Side-chain replacements in a nanobody directed at endoribonuclease YbeY

The surface covered by the nanobody spanned several strands, a helix and an exposed loop of the target, endoribonuclease YbeY from Candidatus Uhrbacteria. All structures and binding outcomes described here were computed rather than measured.

Target sequence: MLKADWSNSPLSEKSQMEILREVSLILKIKKDLLVSLAFVSPAIIKKLNGNYRGKDKVTDVLSFPFINVDNLVGEVLVCLEQAKKQAEEFQHSLEEEITILLVHGLIHLFGFDHLKKLEAEKMFALQKKVLKKLDIDWEIPEAG

Starting nanobody: EVQLVESGGGLVQAGGSLRLSCVASGIVDGDFPVAWYRQPPGNERDWVATILITRTVYADSVKGRFTVSRDNAKNTLYLQMNSLEPEDTATYYCWDNRNRIWGQGTLVTVSS

Predicted complex (target, then binder):
Amino acid sequence: MLKADWSNSPLSEKSQMEILREVSLILKIKKDLLVSLAFVSPAIIKKLNGNYRGKDKVTDVLSFPFINVDNLVGEVLVCLEQAKKQAEEFQHSLEEEITILLVHGLIHLFGFDHLKKLEAEKMFALQKKVLKKLDIDWEIPEAG
Amino acid sequence: EVQLVESGGGLVQAGGSLRLSCVASGIVDGDFPVAWYRQPPGNERDWVATILITRTVYADSVKGRFTVSRDNAKNTLYLQMNSLEPEDTATYYCWDNRNRIWGQGTLVTVSS
């Protein structure tokens, strides 16, 4: 099962546990693995996006996988302010948007790369299955 | 090219302290995860601690005794080791997660 250390989370403990449980089940995680989950400012995530991905702009979620430690998967950072904007744009609740971003970030830590078509299709199918278990009807983004 | 050089190892009596340094040469981004590992004589390399973006995580065996810190201006990772025990005897390595590079190691020997 995924275990998490949370920083600055606006989610209830129940929501936090449900997200971790459903992601653990779909990824078939059989041992305890630790992940760090944090909500950060636009300034912080912009700096990290520039340093990590070469893009000097705000983004919604970043995943930092850690290699060589079997029990520590990595860190997922969500920009709360960007999530607020996207929740309004997509006409769903902030909690739903945060859940979507967290599930995406968690699945990404396990090596899925949405930039390649076949990996993207598998990643999005997993994401949709998890989100449906969390009562979120999410539509896979279309290419184009 | 990035290279990592550990230093500060040596012989210390149980209950003592040491501070290890890991200096990175080349381009190092201090905002990415870095870690300390150790390899006891005749054993596999064990994880000690990791500096993630928003927190530091420690192995249970070192919690409360070891502290990791980073000085980004000097491209240096530190491991402060207190209350050392003979079981802490090992070669200590730093790991750069982004570049997938190990340091050369520094030997710590804790005598009873």

Residues were numbered sequentially along each chain, not by an antibody convention. Each candidate was built from, and compared with, the parent sequence, meaning the best design up to that point.

With Pro33Ile, the binder was predicted to hold the target more firmly. Proline at this CDR1 position had touched only the target's Phe66, whereas isoleucine reached Phe64 as well. The larger, branched side chain probably covered this aromatic patch more fully. The replacement entered the parent sequence.

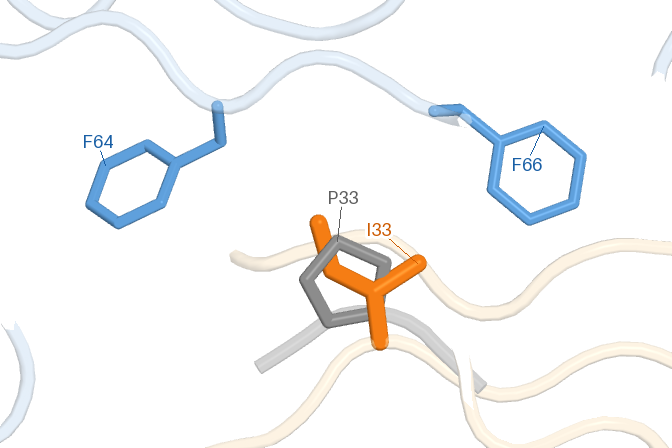
Pro33Ile beside the target's Phe64 and Phe66, with the old side chain in gray, the new one in orange and target residues in blue. Here and below, any dashes link polar atoms that lie close in one sampled model; only those that persist from model to model count as bonds in the text.

Per the model, binding after Val57Tyr moved upward. Valine in CDR2 had met only the target's Leu72. Tyrosine kept that contact, extended to Leu34 and Ser36, and hydrogen-bonded to Asp5. Its ring and hydroxyl seemed to suit this partly polar surface, although the binder's Arg55 lost or exchanged some hydrogen bonds. Tyr57 was carried forward.

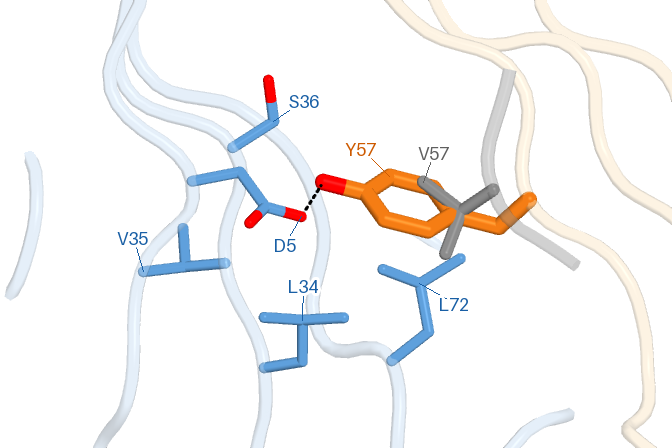
Val57Tyr with the target's Asp5, Leu34, Ser36 and Leu72.

Asp31Glu appeared inconsequential for predicted binding. Aspartate in CDR1 had formed a salt bridge with the target's Lys47, touched Leu48 and hydrogen-bonded to Asn51 and Tyr52, while glutamate merely grazed Tyr52. Those interactions may have been worth little, as exposed polar contacts often are in competition with water. The parent sequence was unchanged.

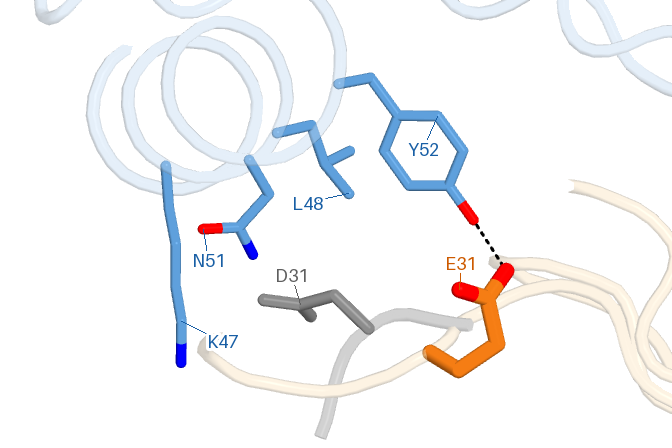
Asp31Glu with the target's Lys47, Leu48, Asn51 and Tyr52.

With Leu52Phe, the modelled binder held the target about as firmly as before. The ring added the target's Ser36, Phe66 and Gly74 to the contacts that this CDR2 leucine had made with Leu72 and Glu75. However, the binder's Tyr37, Thr50 and Trp95 each gave up an interaction, which may have offset the gain. Leucine was retained.

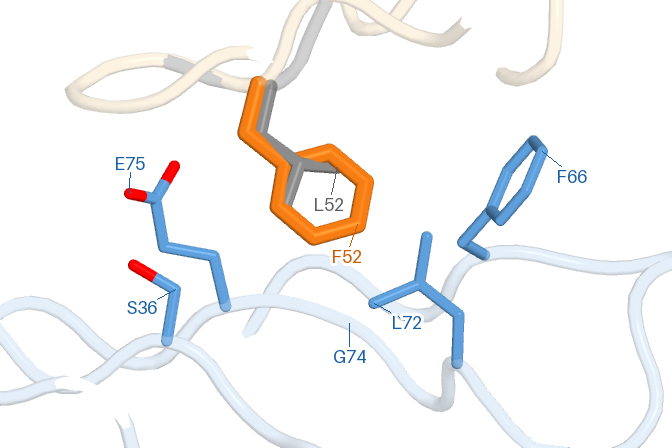
Leu52Phe with the target's Ser36, Phe66, Leu72, Gly74 and Glu75.

After Asp31Ile + Val34Arg, computed binding rose. Isoleucine gave up the salt bridge to the target's Lys47 and the hydrogen bond to Asn51, but rested against Leu48 and kept a backbone hydrogen bond to Tyr52. Binder position 34 made no persistent contact before or after. A nonpolar neighbor for Leu48 was a plausible benefit, but the effects of the two replacements could not be separated. Both joined the parent sequence.

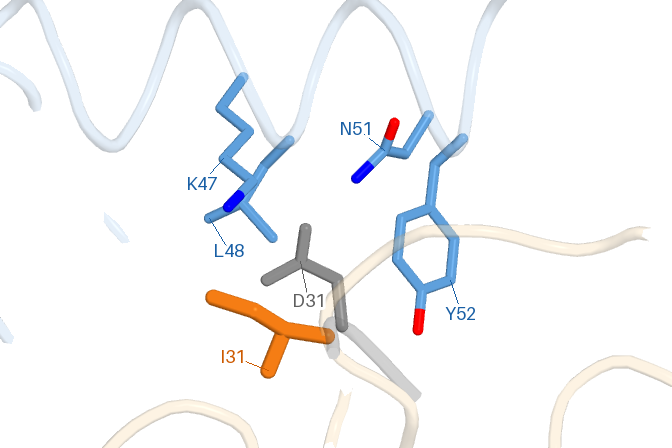
Asp31Ile with the target's Lys47, Leu48, Asn51 and Tyr52.

Ile31Asn seemed unfavorable to binding in the model. Asparagine lost the contact with the target's Leu48 and the backbone bond to Tyr52, which it now only brushed. This suggested that a nonpolar side chain sat better against the helix, and isoleucine stayed.

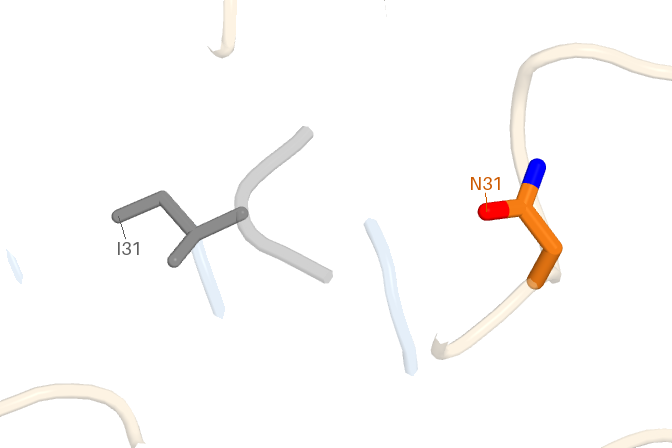
Ile31Asn, with the old binder laid onto the new pose and no target residue near enough to be drawn.

With Ala35Gly + Leu52Val, the binder was expected to hold the target less firmly. Glycine lacked the methyl group that had touched the target's Phe66, and the shorter valine no longer reached Leu72. The binder's Thr50 and Trp95 also lost contacts with the target loop. Either truncation could have loosened the nonpolar packing, and neither was kept.

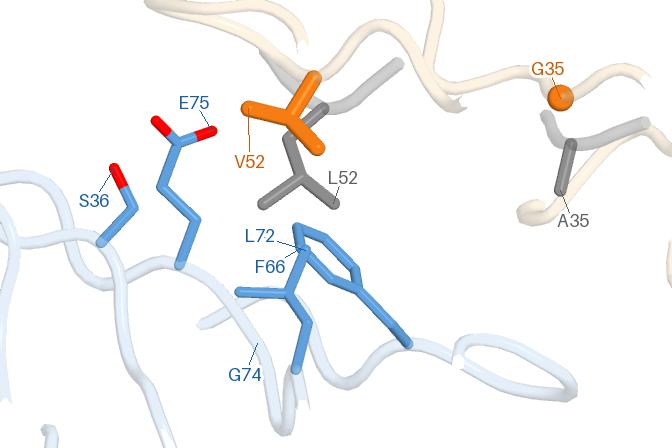
Ala35Gly + Leu52Val with the target's Ser36, Phe66, Leu72, Gly74 and Glu75.

Per the model, binding after Ile31Met + Trp95Val fell steeply. Isoleucine had engaged the target's Leu48 and Tyr52, and the CDR3 tryptophan had lain across Phe66, Ile67 and Asn68, but neither new residue made a lasting contact. The binder's Asn97 and Arg98 also lost their hydrogen bonds to the target backbone. Removing the large ring may have unseated CDR3, though methionine could have contributed. The candidate was discarded.

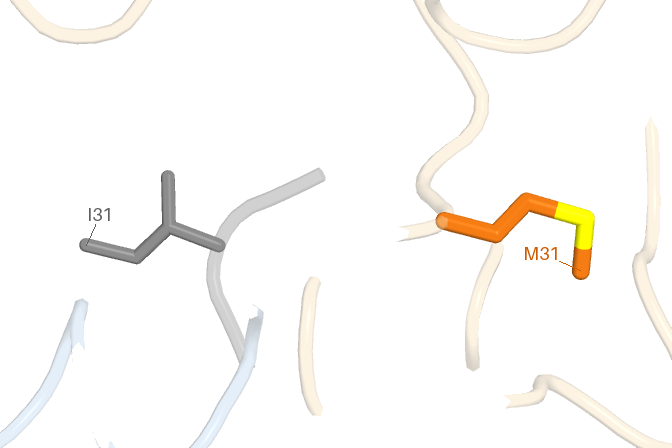
Ile31Met, with the old binder laid onto the new pose and no target residue within drawing range.

Thr50Val + Ile53Tyr appeared strongly unfavorable to predicted binding. In CDR2, valine kept the target's Phe66 but exchanged Leu72 for Val69. Isoleucine had nestled among the target's Leu48, Phe64 and Leu77, whereas tyrosine kept only Leu77 of these and reached toward Val40 and Ile44. The binder's Ile33 also came away from the target's phenylalanines. The ring was perhaps too bulky for the hollow, although it was not tested alone. The parent sequence stood.

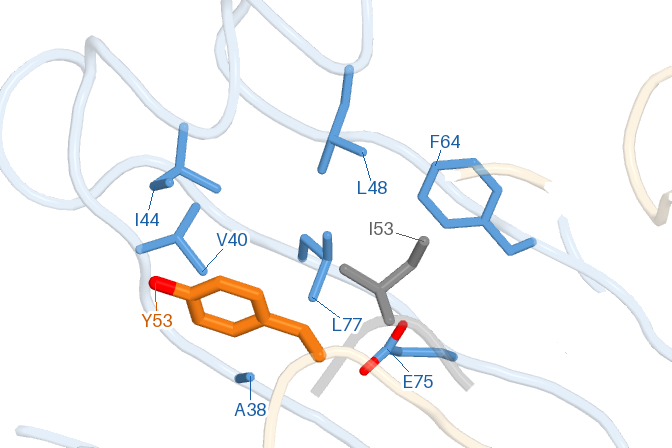
Ile53Tyr with the target's Val40, Ile44, Leu48, Phe64 and Leu77.

With Tyr57Ala, the modelled binder held the target less firmly. Alanine only skimmed the target's Leu72, forfeiting the hydrogen bond to Asp5 and the contacts with Leu34 and Ser36. Like the earlier comparison with valine, this implied that the position needed enough reach to meet the strands. Tyrosine remained.

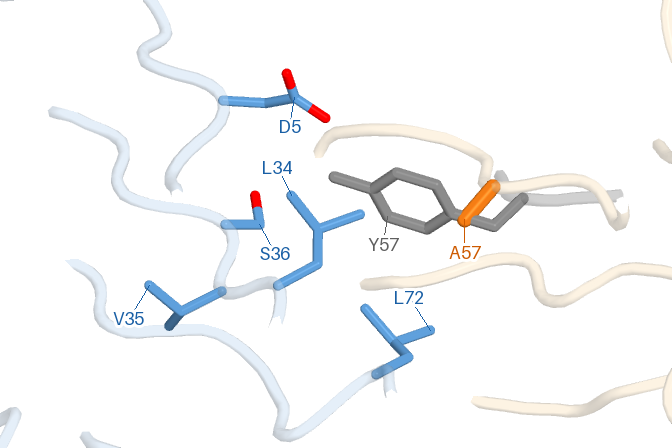
Tyr57Ala with the target's Asp5, Leu34, Ser36 and Leu72.

After Asp29Asn, computed binding moved neither up nor down to any clear degree. The CDR1 aspartate had scarcely met the target's Asn51, and asparagine formed a backbone hydrogen bond with it. A bond at the rim of the interface apparently added little, and the replacement was not adopted.

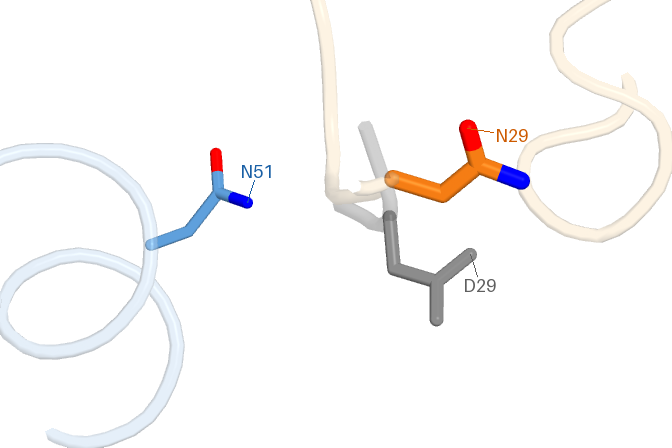
Asp29Asn beside the target's Asn51.

Tyr57Ser + Asn97Arg seemed highly unfavorable to binding in the model, which could not place the binder with confidence. In the parent sequence, Tyr57 had covered the target's strands near Asp5, while Asn97 in CDR3 had touched the target's Phe66 and hydrogen-bonded to the backbone of Pro65 and Ile67. Both anchors were presumably disturbed, but no new contacts could be trusted. The pair was rejected.

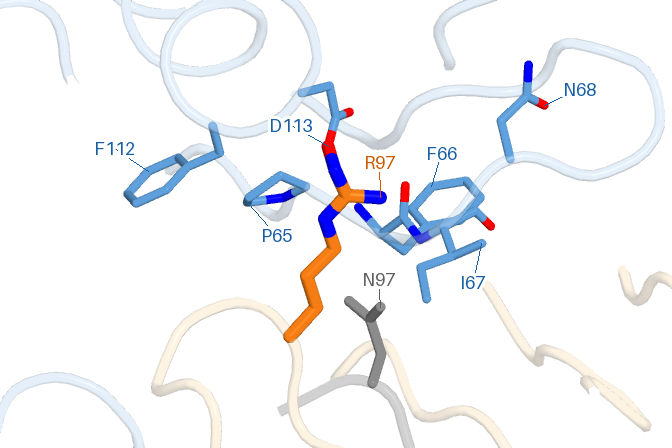
Asn97Arg with the target's Pro65, Phe66, Ile67 and Asn68.

With Ile53Leu + Thr54Lys, the binder was predicted to hold the target far less firmly. The pose shifted, and neither new residue found a stable contact. Isoleucine's fit among the target's Leu48, Phe64 and Leu77 was lost, as were threonine's contact with Ala38 and both residues' hydrogen bonds to Glu75. A new salt bridge from the binder's Arg34 to Glu75 did not compensate. This CDR2 turn may have depended on compact, beta-branched residues, and the original pair was kept.

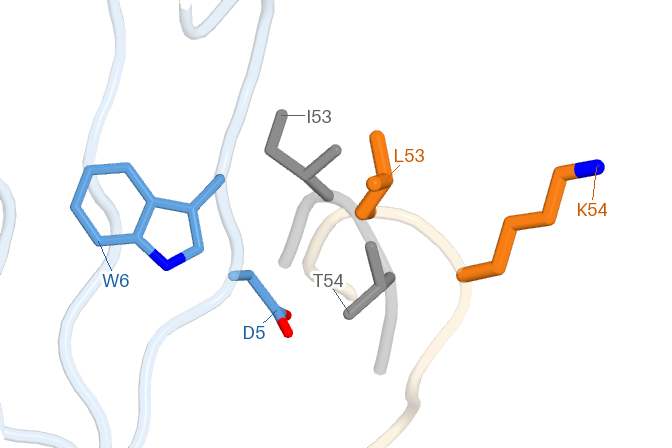
Ile53Leu + Thr54Lys, with the old binder laid onto the new pose, near the target's Asp5 and Trp6.

Per the model, binding after Asn97Gln dropped sharply. Glutamine still touched the target's Phe66 and bonded to the backbone of Ile67, but the hydrogen bond to Pro65 disappeared. The contact change was modest for so large an effect, but the extra methylene probably spoiled the amide's alignment with the loop. Asparagine was retained.

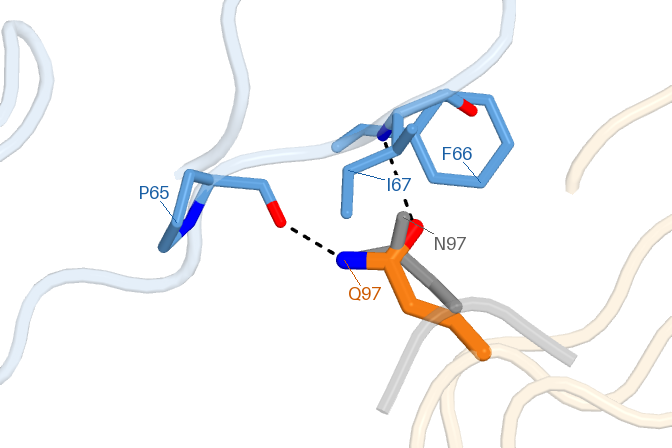
Asn97Gln with the target's Pro65, Phe66 and Ile67.

Ile31Arg + Thr54Arg appeared very unfavorable to computed binding. Arg31 left the target's Leu48 to lie against Asn51 and Tyr52. Arg54 still met the target's Ala38 and Glu75 and reached Val40, but lost threonine's side-chain hydrogen bond to Glu75 and formed no salt bridge. The binder's Ile33 again lost the target's phenylalanines. Long, charged side chains may have crowded the interface, though the cost could not be assigned to either one. Neither was carried forward.

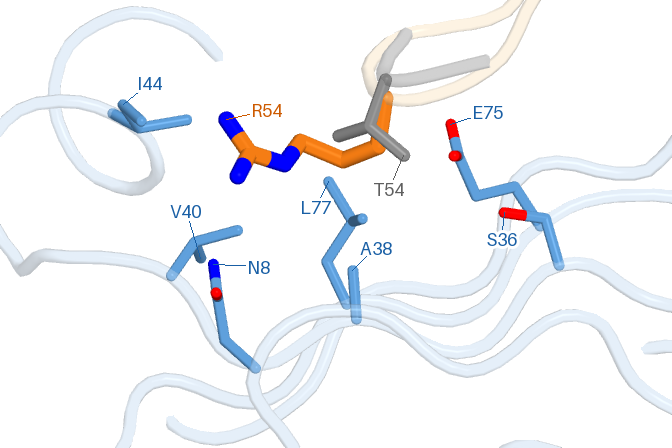
Thr54Arg with the target's Ala38, Val40 and Glu75.

With Ile31Val, the binder was expected to hold the target about as firmly as its parent. Valine preserved both the contact with the target's Leu48 and the backbone bond to Tyr52, suggesting that either branched, nonpolar residue sufficed. The parent sequence kept isoleucine.

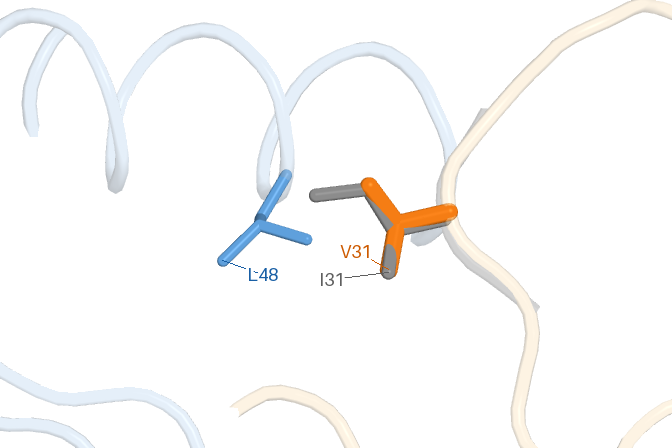
Ile31Val beside the target's Leu48.

The best design overall therefore carried Asp31Ile + Pro33Ile + Val34Arg + Val57Tyr. Its predicted binding was far better than that of the starting nanobody, and its interface was modelled with confidence.

Final nanobody: EVQLVESGGGLVQAGGSLRLSCVASGIVDGIFIRAWYRQPPGNERDWVATILITRTYYADSVKGRFTVSRDNAKNTLYLQMNSLEPEDTATYYCWDNRNRIWGQGTLVTVSS

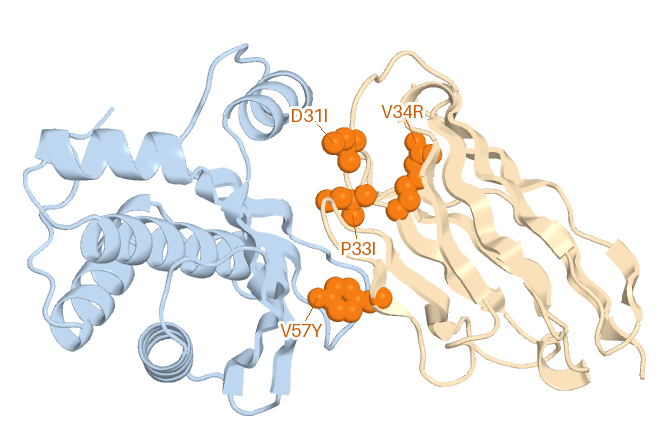
The whole final complex, with the target in pale blue, the binder in pale orange and side chains that differ from the start as orange spheres.

Taken together, the predictions favored close nonpolar cover of the target's Leu48, Phe64, Phe66 and Leu72, bordered by well-placed hydrogen bonds. On the binder, this meant isoleucine or valine at 31, isoleucine at 33, and leucine or phenylalanine at 52. Tyrosine was preferred at 57, where it spanned the strands and bonded to the target's Asp5, and asparagine at 97, where it matched the loop backbone. The binder's Ala35, Thr50, Ile53, Thr54 and Trp95 also carried the interface and seemed best left intact, although each was altered only in combination. Any separate contribution from Arg34 remained unknown.

The predictions argued against asparagine at binder position 31, a small residue at 57 and even a slightly longer amide at 97. With less certainty, they disfavored trimming the side chains facing the target's Phe66 and Leu72, or placing bulky or long, basic residues at binder positions 53 and 54. Added contacts were not enough in themselves, and the modelled interface fared best when the neighboring anchors stayed in place.